Engineer: The target is adenine phosphoribosyltransferase from Synechococcus sp.
Target sequence: MDLKTLIREIPDFPKPGILFRDYTTVLKDPQGWRYSIDRLTELIKPLEPTAIVGIESRGFILGAPLAYQLGLGFVPVRKPGKLPADTHSVEYELEYGSDRLEIHQDALAPGDRVVVVDDLIATGGTASATATLIDRCSATLAGFAFVIELEGLNGRDRLPEVPIISLVSYD
Starting nanobody, numbered straight along the chain: QVQLQESGGGLVQAGGSLRLSCKASGIIKRIDILTWYRQAPGKERELVALIFGRATINTVDSVKGRFTISRDNVQNTVYLEMNNLKPEDTAVYYCNADDSRSGIEYWGQGTQVTVSS

Modelled complex:
């Protein structure tokens, strides 16, 4: 499967000089979507995760079916005020400002091994902040999984030294 | 066009050792994940060992401590060192590579490993 033929490119979005890589055209394609989930499942399995963590909101779209296929629970990481119980919270820099992410304090336990999932890695800020949240739960980060990597933004440099899966990459 | 070629398979007695090689030829843009799979007759293909990126190496529990995966980036070659072989390790072994810049997953043709009791 050649996922790049399905990924839509939008020049100058959201601002001039950016070439946006749109994953929604893969999501709507049954064969591309099935390939994405099946391939990520196969590559994640050797990392022996006990839970899948998905980042709001596009990470939910990938993380839920991945957790389901692996027979694991799914744990959401969300923006402030969305989770209804006690949380850990971390502030991080976005490509377009700053924000915070939260996870339930009881979402993970010592002995849990987590793979963090999102559709795309750019600067790595969101993924790095999520790694901090997992550490605060005393769980082990087993790896990251993405469909799209924007190599030129060097997001891997912000991440812990664990396996990082990207199905396709752009420079 | 990228081609993967496995070698080093054959017949070996239980307790013996083999070294499988997988040599990549052609234009390779970015390989992030290199994997060995095996498939025994009548069974599903299973992952045996893989390398994530340049430094992260994993093997599955069934072969942990007996098999070692490594790579030589100069030779564009991936190795699977197989020690203390058991009849249950009998299978066709396949090399697999993901080239993330092309978005293409490449497969070798396979090499037979037969472990006699």

Analyst: Everything discussed here, structures and outcomes alike, is computed by a prediction model and has not been tested in the laboratory.

Engineer: The first mutation is Ser100 to Thr, in CDR3. In the template, Ser100 rests against the target's Val168 and hydrogen-bonds to Ser169, including a backbone-to-backbone bond. Does the binder attach to the target better with Thr there?

Analyst: No, it is predicted to attach far less well, so the starting design remains the template. The model cannot place Thr100 with any certainty, so there are no new contacts to read, and nothing in them explains the size of the drop.

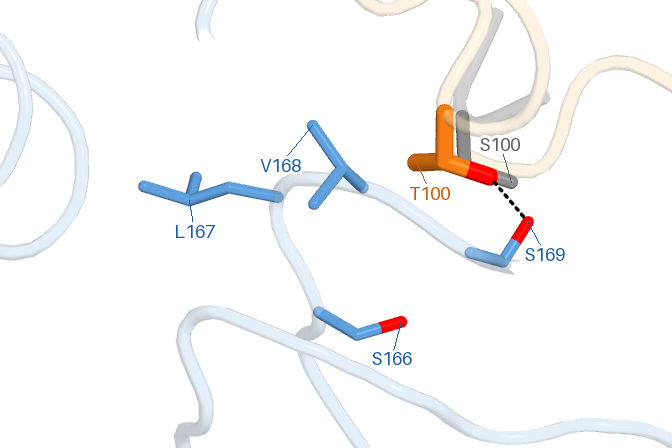
Ser100 to Thr, with the old side chain gray, the new one orange and the target's Ser166, Leu167, Val168 and Ser169 blue. Only one of the repeated predictions is pictured each time, with dashes for its possible hydrogen bonds; the discussion ignores those that don't recur across predictions.

Engineer: Next, Ser100 to Thr again, now together with Phe52 to Ile in CDR2. Phe52 lies against the target's Leu47, Pro163 and Ile165. Is the binder improved by this pair?

Analyst: It appears so, and by a large predicted margin; the double mutant becomes the template. Ile52 keeps Pro163 and Ile165 but gives up Leu47, and the binder's Ile33 loses Ile165. Thr100 keeps the bonds to Ser169 and touches Leu167 as well as Val168. Since Thr100 fails alone, the gain depends on Ile52 being there. Perhaps the smaller side chain suits this patch better, but Ile52 is never tested by itself.

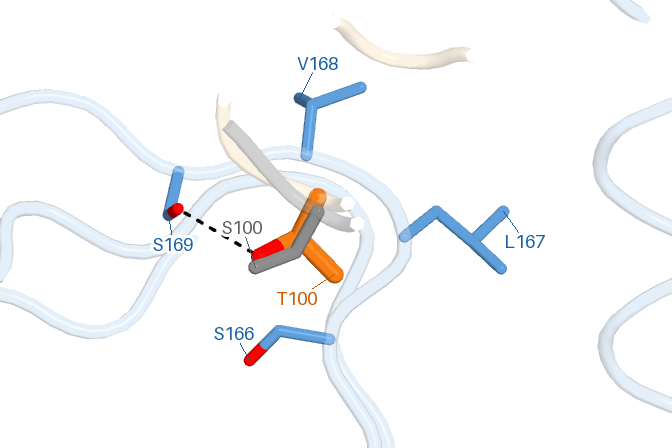
Ser100 to Thr in the double mutant, near the target's Ser166, Leu167, Val168 and Ser169.

Engineer: Ile33 in CDR1 now touches only the target's Leu43. Could Ile33 to Asp cost the binder some of its grip?

Analyst: Yes, the predicted grip loosens greatly, and the template stands. Asp33 has no reliable position in the model. A likely reason is that a charged side chain is a poor partner for greasy Leu43.

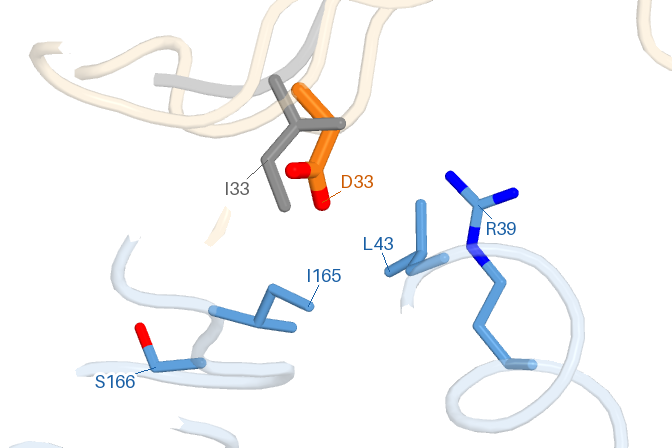
Ile33 to Asp, near the target's Arg39, Leu43, Ile165 and Ser166.

Engineer: Two CDR3 mutations come together: Asp98 to Asn and Gly103 to Glu. Asp98 forms a salt bridge with the target's Arg39, while Gly103 only skims the target's first four residues and Val168. Is this mutant an improvement over the template?

Analyst: No, it's a large step backward in the predictions, and the template is kept. Asn98 hardly meets Arg39. Glu103 gains contacts with Asp2, Leu3, Lys4 and Val168, and its side chain hydrogen-bonds to the backbone of Leu3 and Lys4, but it also brings a negative charge close to Asp2. Elsewhere, the binder's Asn96 and Glu105 let go of Arg39. Weaker hold on Arg39 may be the cause, though the two mutations can't be separated.

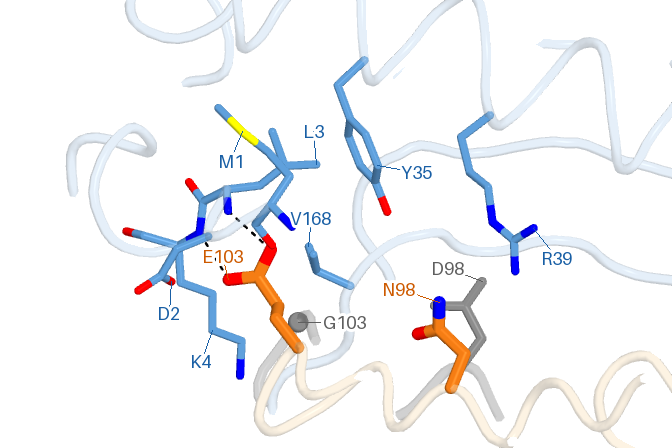
Asp98 to Asn and Gly103 to Glu, near the target's Met1, Asp2, Leu3, Lys4, Tyr35, Arg39 and Val168.

Engineer: Back to Ile33, which sits on Leu43. After Ile33 to Leu, a change of shape but not of character, does the binder attach better than before?

Analyst: No, it is predicted to attach far less well, and the template holds. Leu33 makes only glancing contact with Leu43 and Ser166. The binder's Thr100 and Arg101 pick up contacts with Ser169 and Glu151, but Asn96 loses its hydrogen bond to Arg39 and Glu105 its packing there. The spot seems to depend on side-chain shape as well as greasiness.

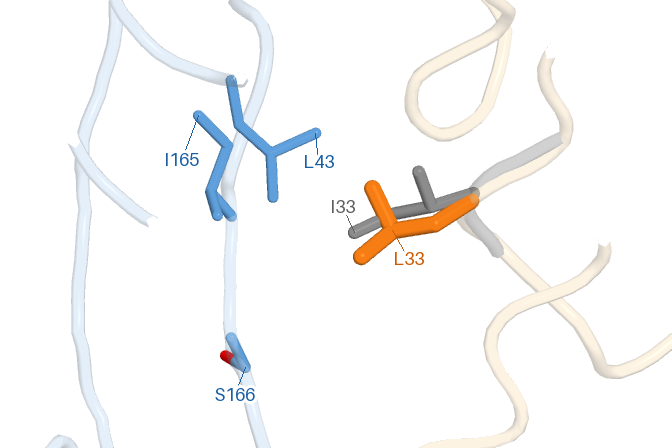
Ile33 to Leu, near the target's Leu43, Ile165 and Ser166.

Engineer: Now Asp32 to Tyr in CDR1 with Thr100 to Phe in CDR3. Asp32 has a salt bridge with the target's Arg156; Thr100 touches Leu167 and Val168 and bonds to Ser169. Is the binder improved by these?

Analyst: It appears not; predicted binding worsens greatly and the template is unchanged. Neither new side chain is placed with confidence. Both are bulky and aromatic, and Tyr32 also gives up a charge, so either could be to blame.

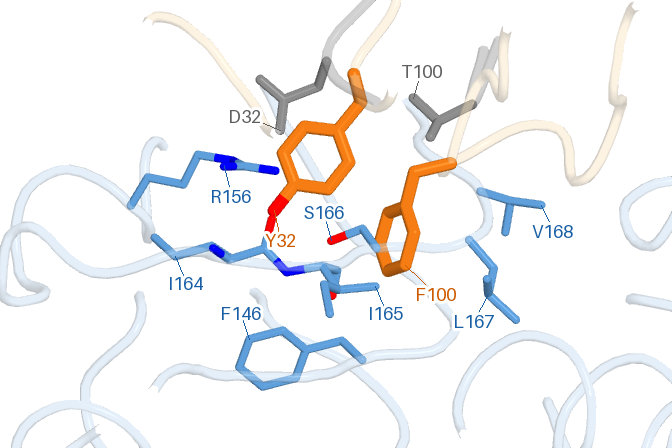
Asp32 to Tyr and Thr100 to Phe, laid onto the earlier design's pose, near the target's Phe146, Arg156, Ile164, Ile165, Ser166, Leu167 and Val168.

Engineer: Gly103 to Glu returns, this time with Ser102 to Gln. Ser102 only grazes the target's Asp2 and Lys4, and Gly103 is as lightly engaged as before. Could this pair cost the binder some of its grip?

Analyst: Yes, the grip is expected to loosen, though less drastically than in the previous mutant, and the template stays. Gln102 finds no lasting partner. Glu103 repeats its contacts with Asp2, Leu3, Lys4 and Val168, including the clash of like charges at Asp2. The binder's Ile57 gains Pro163, while Asn96 and Glu105 again lose contacts with Arg39. The new contacts may not repay that loss.

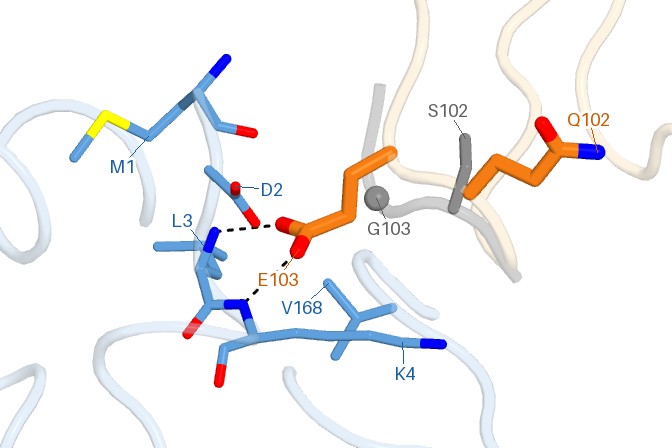
Ser102 to Gln and Gly103 to Glu, near the target's Met1, Asp2, Leu3, Lys4 and Val168.

Engineer: Thr59 to Glu in CDR2 comes with Glu105 to Tyr in CDR3. Thr59 rests on the target's Pro46; Glu105 hydrogen-bonds to Tyr35 and both packs against and forms a salt bridge with Arg39. Is this mutant an improvement over the template?

Analyst: No, it's a step backward by prediction, so the template is retained. Glu59 loses its hold on Pro46. Tyr105 still packs on Tyr35 and Arg39 and hydrogen-bonds to Arg39, but has no charge to pair with it, and Asn96 loses its bond there too. The missing charge is a plausible reason, but Glu59 may share the blame.

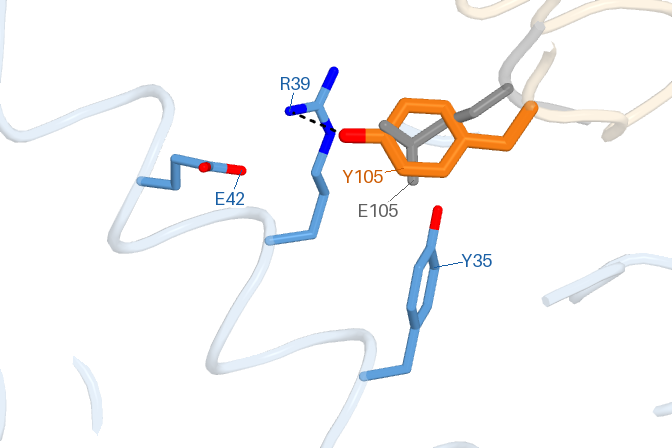
Glu105 to Tyr, near the target's Tyr35, Arg39 and Glu42.

Engineer: Arg101 in CDR3 forms salt bridges with the target's Glu151 and Asp171, and its backbone hydrogen-bonds to Lys4. After Arg101 to Tyr, does the binder attach better?

Analyst: No, far less well according to the model, and the template survives. Tyr101 keeps the backbone bond to Lys4, hydrogen-bonds to both acids and packs on Glu151 and Ser169. What it lacks is positive charge, which probably matters between two acids.

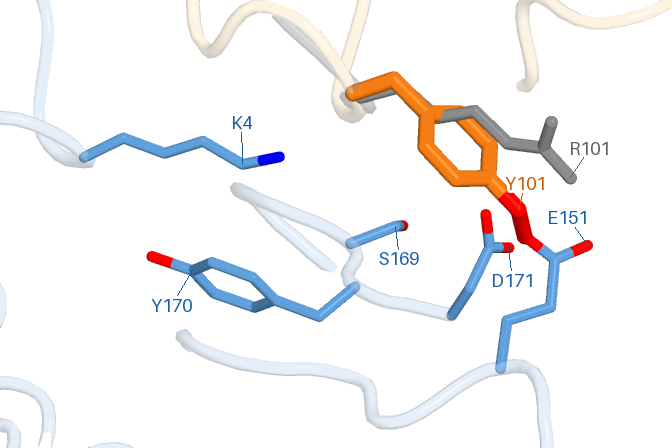
Arg101 to Tyr, near the target's Lys4, Glu151, Ser169, Tyr170 and Asp171.

Engineer: Leu50 in CDR2 packs on the target's Pro46. Is the binder improved by Leu50 to Phe?

Analyst: It appears not; binding is predicted to worsen greatly, and the template remains. Phe50 can't be placed with confidence. It is as greasy as Leu but larger, so a lack of room is a reasonable guess.

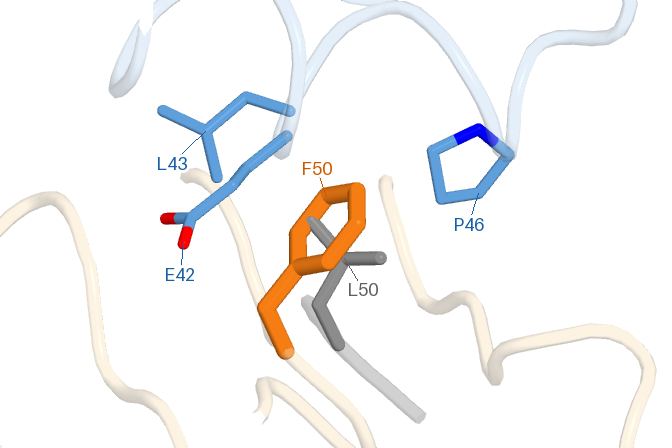
Leu50 to Phe, near the target's Glu42, Leu43 and Pro46.

Engineer: Position 100 again: Thr100, on Leu167 and Val168 and bonded to Ser169, becomes Asp. Could that cost the binder some grip?

Analyst: Yes, a great deal of it in the predictions, and the template is kept. Asp100 preserves the bonds to Ser169 and the contact with Val168 but loses Leu167 and comes close to the target's Glu149. Repulsion between those two negative charges is the likely problem.

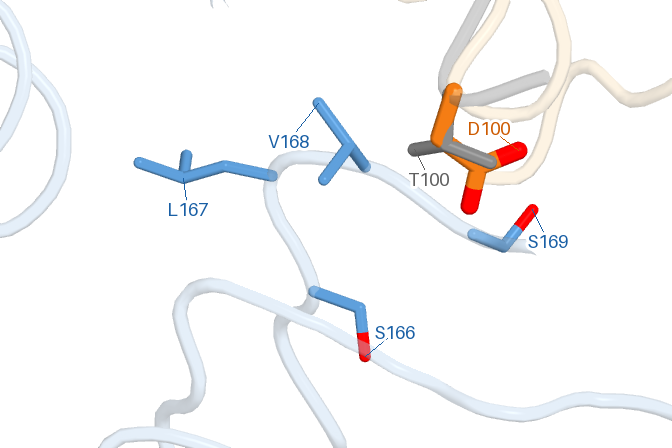
Thr100 to Asp, near the target's Ser166, Leu167, Val168 and Ser169.

Engineer: Then Thr100 to Tyr, replacing the same contacts with a large aromatic ring. Is this mutant an improvement over the template?

Analyst: No, it's a large predicted step backward, with the template unchanged. Tyr100 settles nowhere the model trusts. Its bulk is the probable obstacle, given that Thr is much smaller.

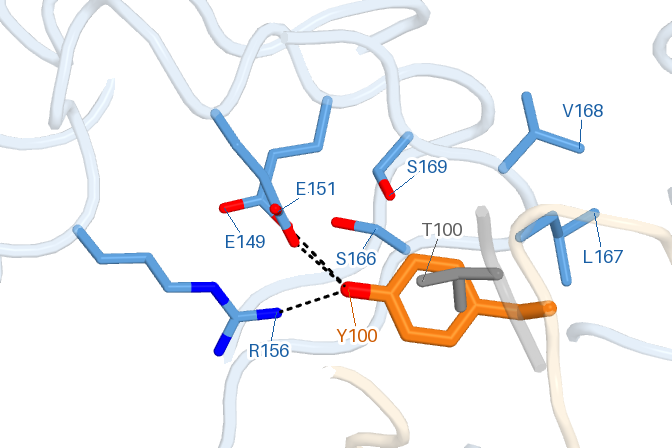
Thr100 to Tyr, near the target's Glu149, Glu151, Arg156, Ser166, Leu167, Val168 and Ser169.

Engineer: And Thr100 to Pro, which is compact but has a rigid ring? Thr100 pairs backbone to backbone with Ser169. Does the binder attach better?

Analyst: No, it is modelled as attaching far less well, so Thr100 stays in the template. Pro100 has no dependable position either. Proline restricts the backbone, which may upset the pairing with Ser169.

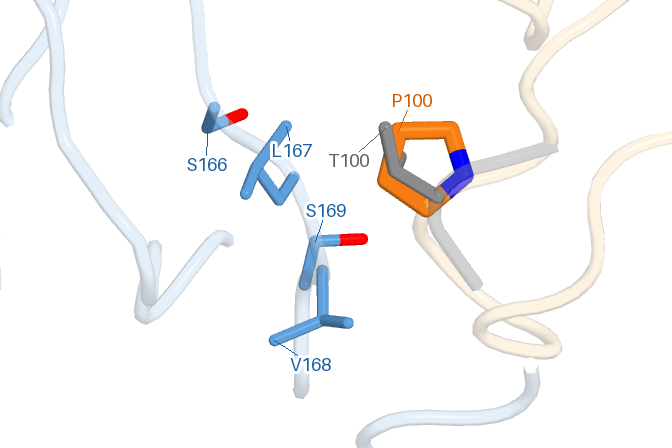
Thr100 to Pro, near the target's Ser166, Leu167, Val168 and Ser169.

Engineer: Asp98, with its salt bridge to Arg39, now changes alone, to Ser. Is the binder improved?

Analyst: It appears so, by a clear predicted margin, and Ser98 joins the template. It swaps the salt bridge for a hydrogen bond to Arg39, and Asn96 loses its own bond there. The contacts don't explain a gain. At most, Glu105 still supplies a negative charge for Arg39, so a second one may not be needed.

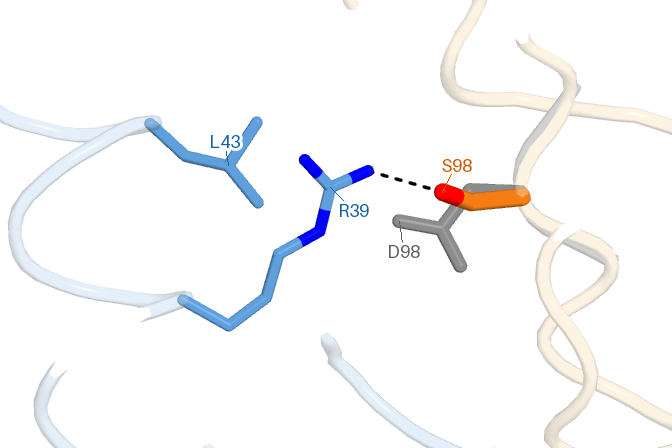
Asp98 to Ser, near the target's Arg39 and Leu43.

Engineer: Two tryptophans next: Ile52 to Trp in CDR2 and Glu105 to Trp in CDR3. Ile52 touches Pro163 and Ile165; Glu105 holds Tyr35 and Arg39. Could they cost the binder some of its grip?

Analyst: Yes, the predicted grip loosens greatly, and the template stands. The binder takes up a different pose, with Trp52 on Glu161, Val162 and Pro163 and Trp105 on Arg39, Glu42 and Leu43. Two much bulkier side chains may not fit the old arrangement, but their effects can't be told apart.

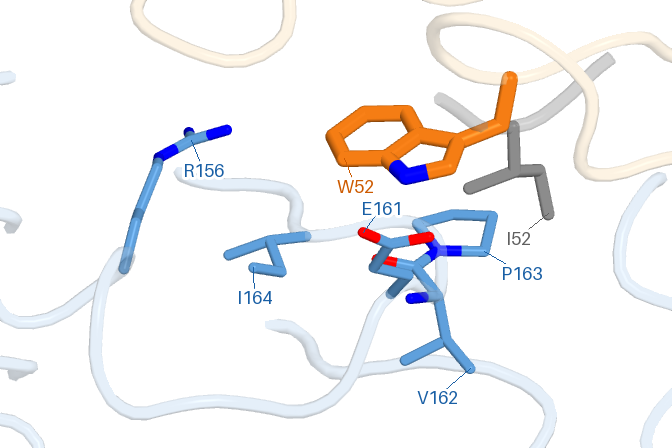
Ile52 to Trp, with the old binder laid onto the new pose, near the target's Arg156, Glu161, Val162, Pro163 and Ile164.

Engineer: Asp32 to Arg reverses a charge in CDR1, where Asp32 pairs with the target's Arg156. Is this mutant an improvement over the template?

Analyst: Yes, a clear improvement by prediction, and Arg32 is carried forward. It forms a salt bridge with Glu151 instead, and packs on Arg156 despite the like charge. The new pairing with Glu151 probably outweighs that repulsion.

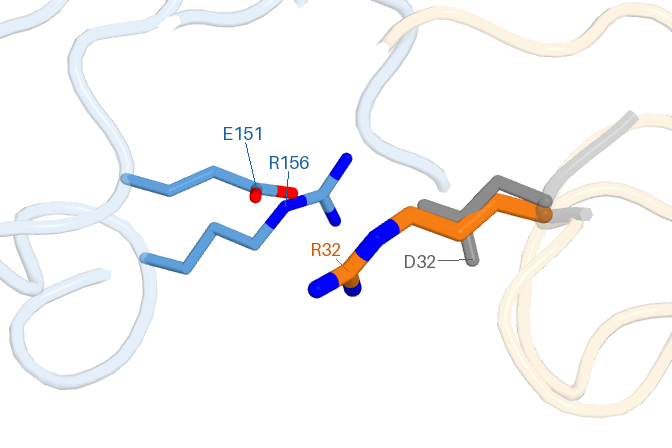
Asp32 to Arg, near the target's Glu151 and Arg156.

Engineer: Ile57 to Met in CDR2 is paired with Glu105 to Ser in CDR3. Ile57 packs on Pro46; Glu105 packs on Tyr35 and Arg39, with a hydrogen bond to the first and a salt bridge to the second. Does the binder attach better?

Analyst: No, it is predicted to attach less well, and the template is kept. Neither Met57 nor Ser105 holds a steady contact. Ser105 is short and uncharged, so losing the salt bridge is a likely factor, with Met57 possibly contributing.

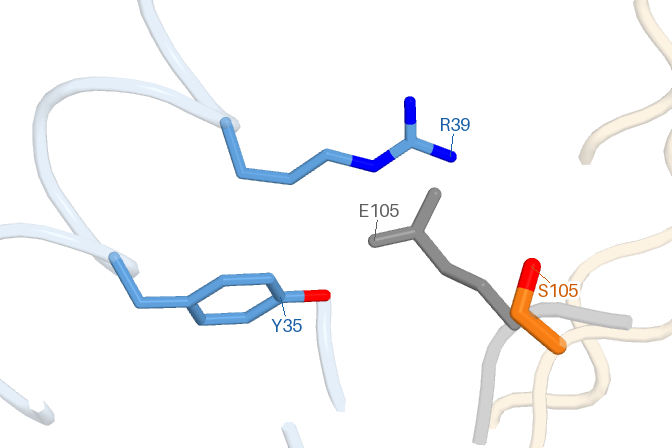
Glu105 to Ser, near the target's Tyr35 and Arg39.

Engineer: Which design is best overall?

Analyst: The template as it now stands, with Arg32, Ile52, Ser98 and Thr100. It is predicted to bind far better than the start, and its modelled interface is confident.
Final sequence: QVQLQESGGGLVQAGGSLRLSCKASGIIKRIRILTWYRQAPGKERELVALIIGRATINTVDSVKGRFTISRDNVQNTVYLEMNNLKPEDTAVYYCNASDTRSGIEYWGQGTQVTVSS

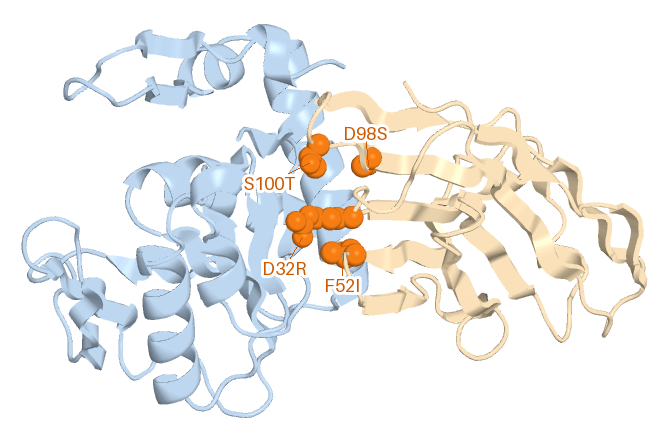
The whole final complex, target pale blue and binder pale orange, with the side chains that differ from the start as orange spheres.

Engineer: What does this target want from a binder?

Analyst: The predictions favor charges matched to the target's own. Arg101 should stay positive between Glu151 and Asp171, and Arg32 adds a second partner for Glu151. Glu105 is best left acidic opposite Arg39: Tyr, Trp and Ser all do worse there, though always alongside another mutation. At position 98, Ser is favored over Asp.

The greasy contacts call for a close fit. Ile33 on Leu43 tolerates neither Leu nor Asp, and Leu50 on Pro46 does not tolerate Phe. Ile52 is favored against Pro163 and Ile165, though it is only ever tested in company. Position 100 wants a small side chain that keeps the bonds to Ser169. Thr serves there once Ile52 is present, while Asp, Tyr and Pro each fail alone, and Phe fails in a pair.

What to avoid is bulk at 50 and 100, and negative charge near Asp2 or Glu149. Glu103 falls short in both its pairs despite adding contacts, so more contacts don't guarantee a better predicted binder.